Engineer: The target is a DUF1858 domain-containing protein from the Microgenomates group.

Target sequence: MDKKKSSVSRKSPYLITKKDLIADIVQKSPRAIELLAEYGLYCVSCPLNQFDNLETGSKIHGMTENETGDMIKEINLQLMKEAKDKSK

Starting minibinder sequence: SPEEQLTRIINVATAAYNMAVDVLREGRRKRRLIQFLIHMLQNAIRKMRRFPLSREQREFIRAMERIVRELRRAQ

Computed backbone of the complex, before any changes:
């Protein structure tokens, strides 16, 4: 069920990449959306399109490529941690 | 096709709606998530109105409008 984009070879949740469409993330990983929102990837006046990929959305928010990569790593680590905690 | 576009919009809107229900049931917090959900739901409503809609789809818009009001009160 959750193996579409996994770059980790475990019983992992859907992990995000910079090429993922925001619309796909919303459908596949509501938890990732919560983490993105907490990271500040949204503002009320931002022209963020749900069909943009994460790379484009991050650039709109003024993030460098390195900052975007660090955000994705942190979110994916948290997703993996939470999936492990829920596997009982 | 227009039907495929509408289906994709509704699928995203449904996921956002379900997240909004969960946020409101928890009774707090997640201010940035609430703002994000309001944005996504309002955007979905606007996009859906560009299509001819069934009765059920119009009812879904009304449900989304109601939950947006609840989300605004929860901020």
């Amino acid at each position: 069920m959750d193996k579409k984009k996994s770059s980790v070879s475990r019983k992992s949740p859907y992990l995000i990449t910079k090429k993922d469409l925001i619309a796909d993330i919303v459908q596949k990983s509501p938890r990732a959306i919560e983490l993105l929102a907490e990271y500040g990837l949204y503002c009320v006046s931002c022209p963020l399109n749900q069909f943009d990929n994460l790379e484009t959305g991050s650039k709109i928010h003024g993030m460098t490529e390195n900052e975007t990569g660090d955000m994705i790593k942190e979110i994916n680590l948290q997703l993996m941690k939470e999936a492990k905690d829920k596997s009982k | 096709s227009p039907e495929e576009q509408l289906t994709r919009i509704i699928n995203v809107a449904t996921a956002a709606y379900n997240m909004a229900v969960d946020v409101l049931r928890e009774g707090r917090r997640k201010r940035r998530l609430i703002q994000f959900l309001i944005h996504m739901l309002q955007n979905a409503i606007r996009k859906m109105r560009r299509f001819p809609l069934s009765r059920e789809q119009r009812e879904f818009i009304r449900a989304m409008e109601r939950i947006v009001r609840e989300l605004r009160r929860a901020q």

Analyst: All structures and binding outcomes here are computed predictions, not measurements.

Engineer: The first design is N11S+Q35S. Binder N11, in helix 1, only grazes target Q27, while Q35, in helix 2, rests against target Y42. Is it predicted to bind better or worse?

Analyst: Worse, apparently. It has no reliable modelled pose, so the starting sequence remains the baseline. Serine may be too short to reach target Y42, but the two changes cannot be separated.

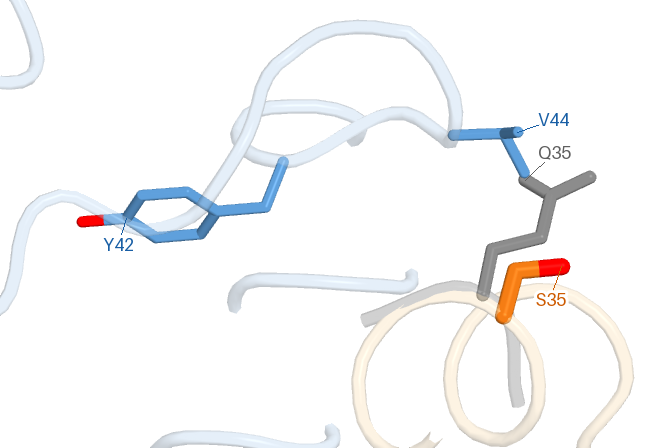
Q35S near target Y42 and V44, with the old side chain gray, the new one orange and target residues blue. Each close-up shows one of several predicted models, with close polar atoms joined by dashes; the discussion ignores those that don't recur across predictions.

Engineer: Binder L33, in helix 2, lies against target E34. Does L33Q make for a weaker predicted binder?

Analyst: Yes, a far weaker one, with no convincing placement on the target. Glutamate has a short hydrocarbon stem beneath its charge, and leucine probably covers it better than a polar amide can.

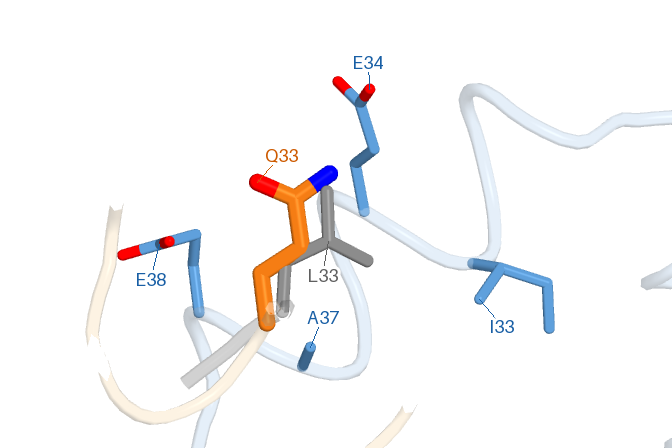
L33Q overlaid on the baseline pose, beside target I33, E34, A37 and E38.

Engineer: In binder helix 2, M40 touches target V26 and Q50, and A44 has no lasting contact. Is M40F+A44N harmful or helpful?

Analyst: Helpful, by prediction, and it becomes the baseline. F40 keeps both contacts, N44 hydrogen bonds to target Q50, and binder K30 now leans on target E34. A rigid ring may fill the space beside the valine better while the amide adds a polar link, though neither change can take the credit alone.

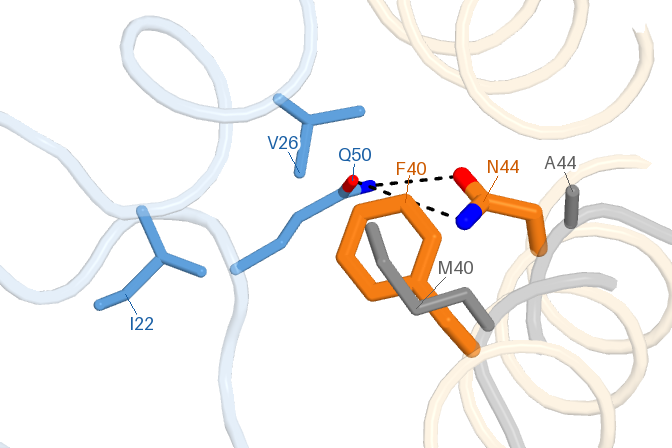
M40F+A44N with target I22, V26 and Q50.

Engineer: Binder R8, in helix 1, lies on target F51, and F40 on target V26 and Q50. Predict which way R8K+F40Y shifts affinity.

Analyst: Downward; affinity likely drops. K8 makes no stable contact, Y40 keeps only target V26, and binder N44 loses its hydrogen bond to target Q50. The added hydroxyl may disturb that patch, or lysine may lack arginine's reach.

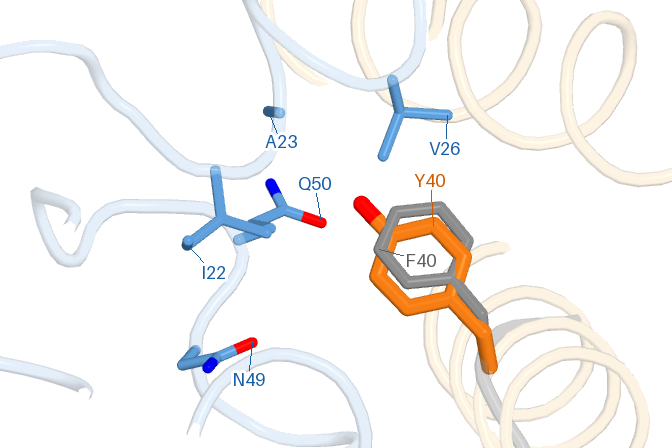
F40Y among target I22, A23, V26 and Q50.

Engineer: Judge N11D, where the binder's asparagine just brushes target Q27. Does predicted binding drop?

Analyst: No, it climbs, and N11D joins the baseline. D11 still only brushes target Q27, so the contacts don't explain the gain. One possibility is that its negative charge helps position binder R8, a helical turn away.

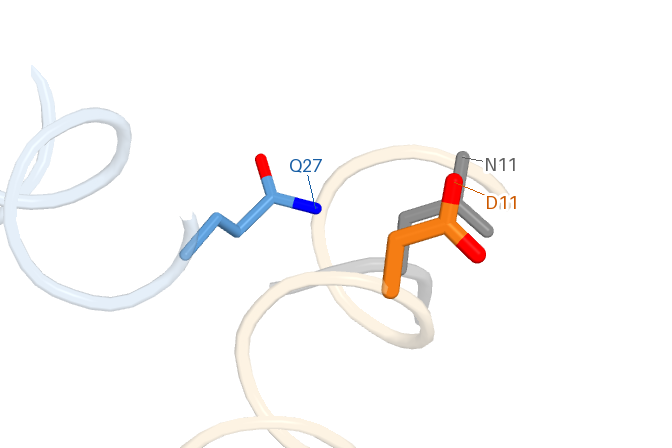
N11D beside target Q27.

Engineer: L33R replaces the binder leucine resting on target E34. Would binding be better or worse?

Analyst: Far worse in the prediction, and no dependable pose emerges. A positive charge beside glutamate looks attractive, but as with glutamine, the result suggests that this spot needs compact, nonpolar packing.

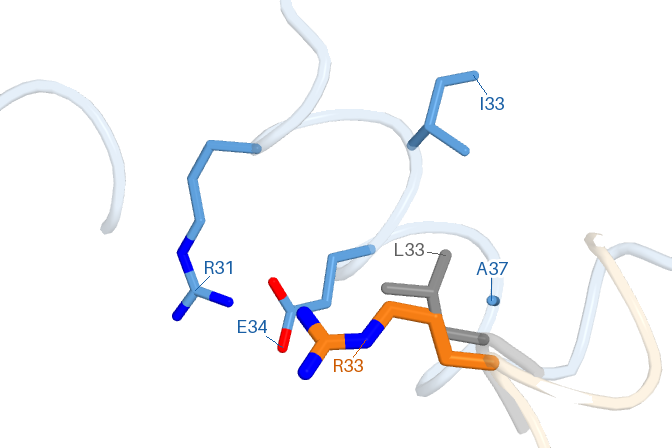
L33R overlaid on the baseline pose, near target R31, I33, E34 and A37.

Engineer: Binder F40 covers target V26 and Q50, and binder N44 hydrogen bonds to that same glutamine. Does F40E+N44S weaken the expected binding?

Analyst: Yes, greatly, leaving no trustworthy pose. Putting a carboxylate against valine probably costs it water without supplying a partner, and serine may fall short of target Q50. Either could contribute.

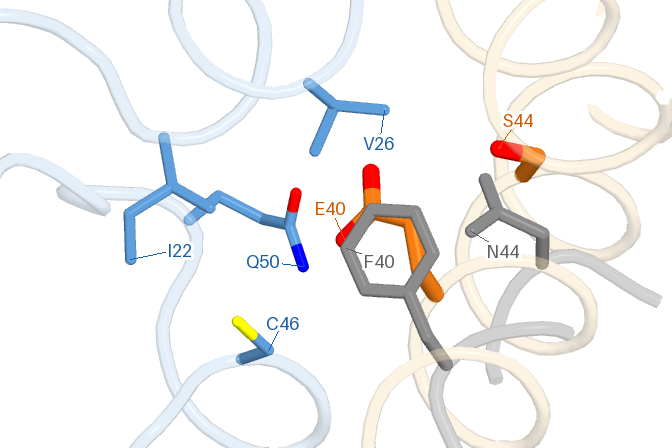
F40E+N44S with target I22, V26, C46 and Q50.

Engineer: F40Y+N44A alters the same binder pair, the ring on target V26 and Q50 and the amide bonded to Q50. Harmful or helpful?

Analyst: Very harmful, the prediction says. Y40 touches both target residues, but A44 has no steady contact. Binder H39 also leaves target V44, while binder F36 picks up target V44 and S45. The hydroxyl and the missing hydrogen bond may together shift how helix 2 sits.

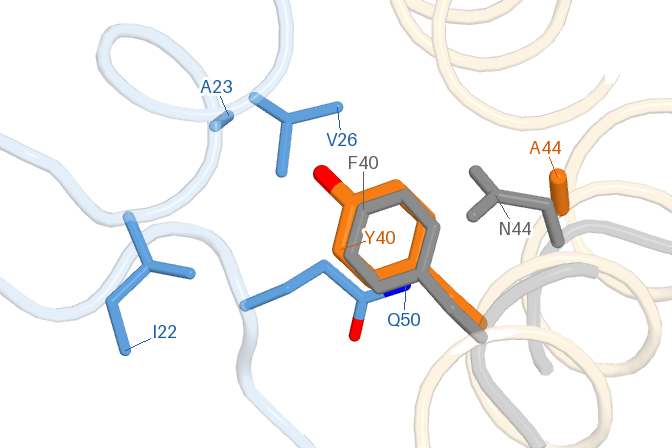
F40Y+N44A with target I22, A23, V26 and Q50.

Engineer: F40M+N44K restores the binder's methionine at target V26 and Q50, and puts lysine in place of the asparagine bonded to Q50. Which way does affinity move?

Analyst: Downward; it likely drops sharply, and the pose is uncertain. Methionine is tolerated in the starting design, which casts suspicion on the long, charged lysine, although that change is not seen alone.

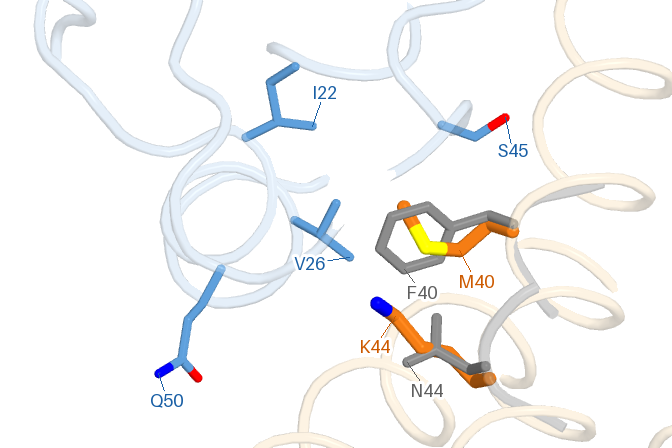
F40M+N44K with target I22, V26, S45 and Q50.

Engineer: In the current baseline, binder R8 forms a salt bridge with target D24 and a hydrogen bond with target Q27. Judge R8K alone: does predicted binding drop?

Analyst: Yes, it drops. K8 keeps the salt bridge but loses the hydrogen bond. Charge alone seems insufficient: arginine's broad guanidinium group can serve two partners more readily than lysine's single amine.

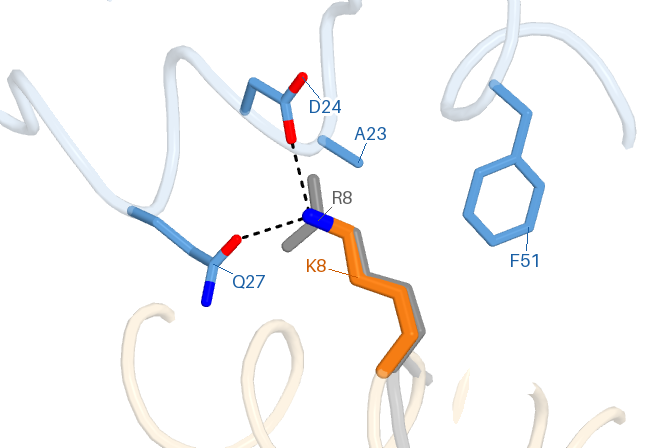
R8K near target A23, D24, Q27 and F51.

Engineer: In helix 2, binder L33 meets target E34 and binder H39 meets target V44. Better or worse after L33K+H39V?

Analyst: Much worse, as computed, with no credible bound arrangement. Lysine fits the pattern of polar side chains faring badly at position 33, though the shorter valine at 39, which suits helices poorly, may add to the loss.

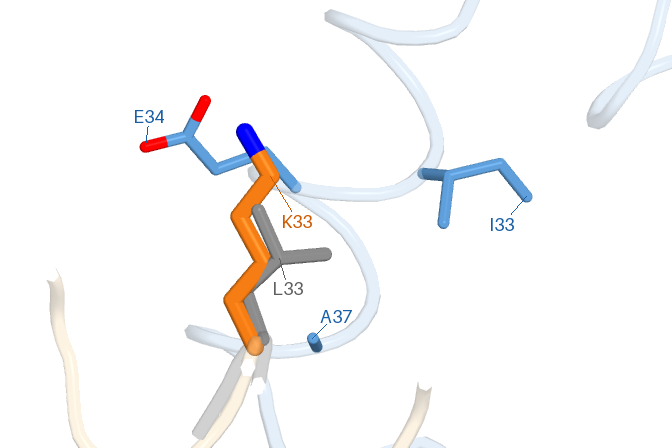
L33K overlaid on the baseline pose, beside target I33, E34 and A37.

Engineer: K30, in the binder's loop, lies against target E34 and forms a salt bridge with it, while F40 sits on target V26 and Q50. Is K30R+F40S predicted to be a weaker binder?

Analyst: Yes, far weaker, and its placement is unresolved. Arginine preserves the charge, whereas serine removes the whole ring. Lost hydrophobic packing is the likelier cause, but the pair leaves that unproven.

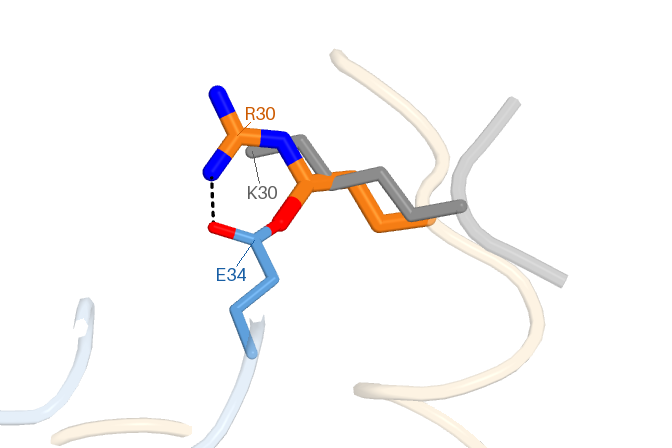
K30R beside target E34.

Engineer: F40D changes only the binder ring that meets target V26 and Q50. Is it harmful or helpful?

Analyst: Severely harmful, by prediction, with no reliable pose. Here position 40 alone is responsible. A short, charged side chain presumably cannot cover the valine's nonpolar surface as phenylalanine or methionine does.

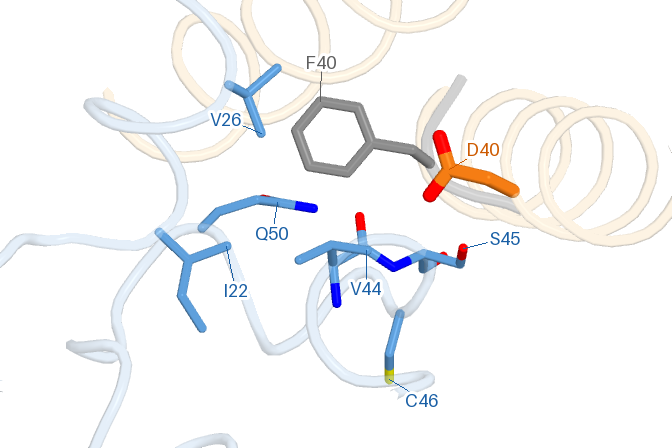
F40D among target I22, V26, C46 and Q50.

Engineer: Binder A13, in helix 1, has no persistent target contact, and K47, in helix 2, only skims target Q50 and F51. Predict the direction for A13G+K47M.

Analyst: Upward; affinity likely rises, and both changes enter the baseline. M47 settles against target Q50 and F51, while G13 still has no steady contact. Binder V12 loses target V26, and binder H39 loses target V44. Methionine's flexible, nonpolar chain plausibly suits the aromatic ring better than lysine does, but an indirect effect of glycine cannot be excluded.

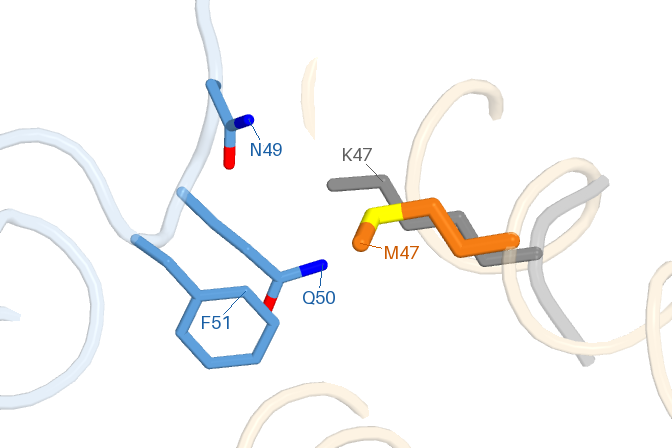
K47M with target N49, Q50 and F51.

Engineer: Binder V12, in helix 1, nestles among target A23, Q27 and Q50, and F36, in helix 2, presses on target V26 and I33. Judge V12A+F36Y: does modelled binding drop?

Analyst: Yes, steeply. A12 reaches only target A23. Y36 keeps target I33 but trades V26 for A37 and Y42, and binder R8 loses its hydrogen bond to target Q27. Alanine probably leaves a gap, and the hydroxyl may pull the ring out of place; their shares are unknown.

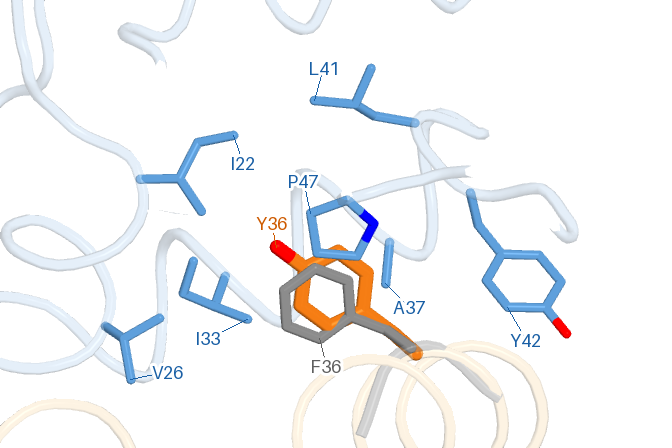
F36Y among target V26, I33, A37 and Y42.

Engineer: Binder A15, in helix 1, sits against target V26 and Q27, and N44 now only grazes target Q50. Would A15M+N44Y bind better or worse?

Analyst: Far worse, according to the prediction, and without a well-defined pose. Both changes add bulk, so crowding at either site could hold the helices off the target.

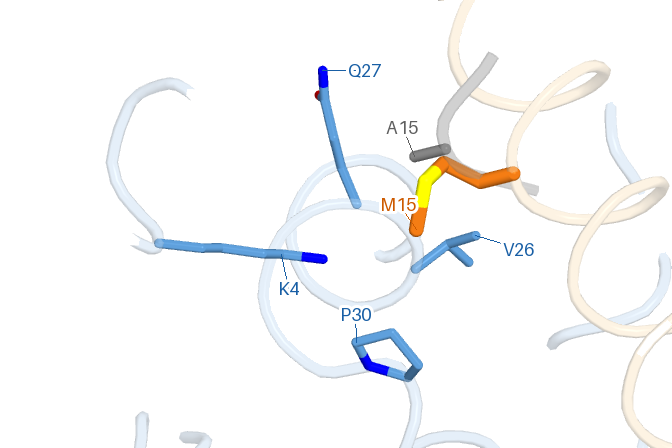
A15M near target V26, Q27 and P30.

Engineer: Which design is best overall?

Analyst: The one carrying N11D+A13G+M40F+A44N+K47M. It is predicted to bind far better than the start, with a confidently modelled interface.

Final sequence: SPEEQLTRIIDVGTAAYNMAVDVLREGRRKRRLIQFLIHFLQNNIRMMRRFPLSREQREFIRAMERIVRELRRAQ

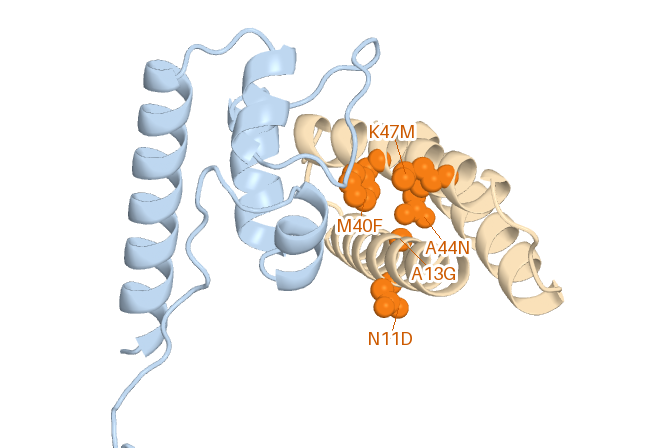
The final complex, with the target pale blue, the binder pale orange and side chains that differ from the start as orange spheres.

Engineer: What does this target want from a binder?

Analyst: The predictions favor a nonpolar face built from both helices. On binder helix 1, I9 meets target F51, V12 fits by target A23, a small A15 lies on target V26 and Q27, and M19 covers target P30 and I33. On helix 2, they favor leucine at 33 against target E34, phenylalanines at 36 and 40 around target V26, and probably methionine at 47 on target F51.

Polar residues surround that face. Arginine is preferred at binder position 8, where it engages target D24 and Q27, and aspartate at 11 helps for unclear reasons. Binder K30 pairs with target E34, Q35 rests on target Y42, and R32 and N43 hydrogen bond to the target backbone at E38 and L48. Asparagine at binder position 44 accompanies a gain, though its own role is uncertain.

The predictions argue most directly against polar or charged replacements at binder position 33, aspartate at 40 and lysine at 8. From paired changes, and so less certainly, they also discourage tyrosine at 36 or 40, other polar residues at 40, shrinking 12 or 35, and adding bulk at 15 or 44.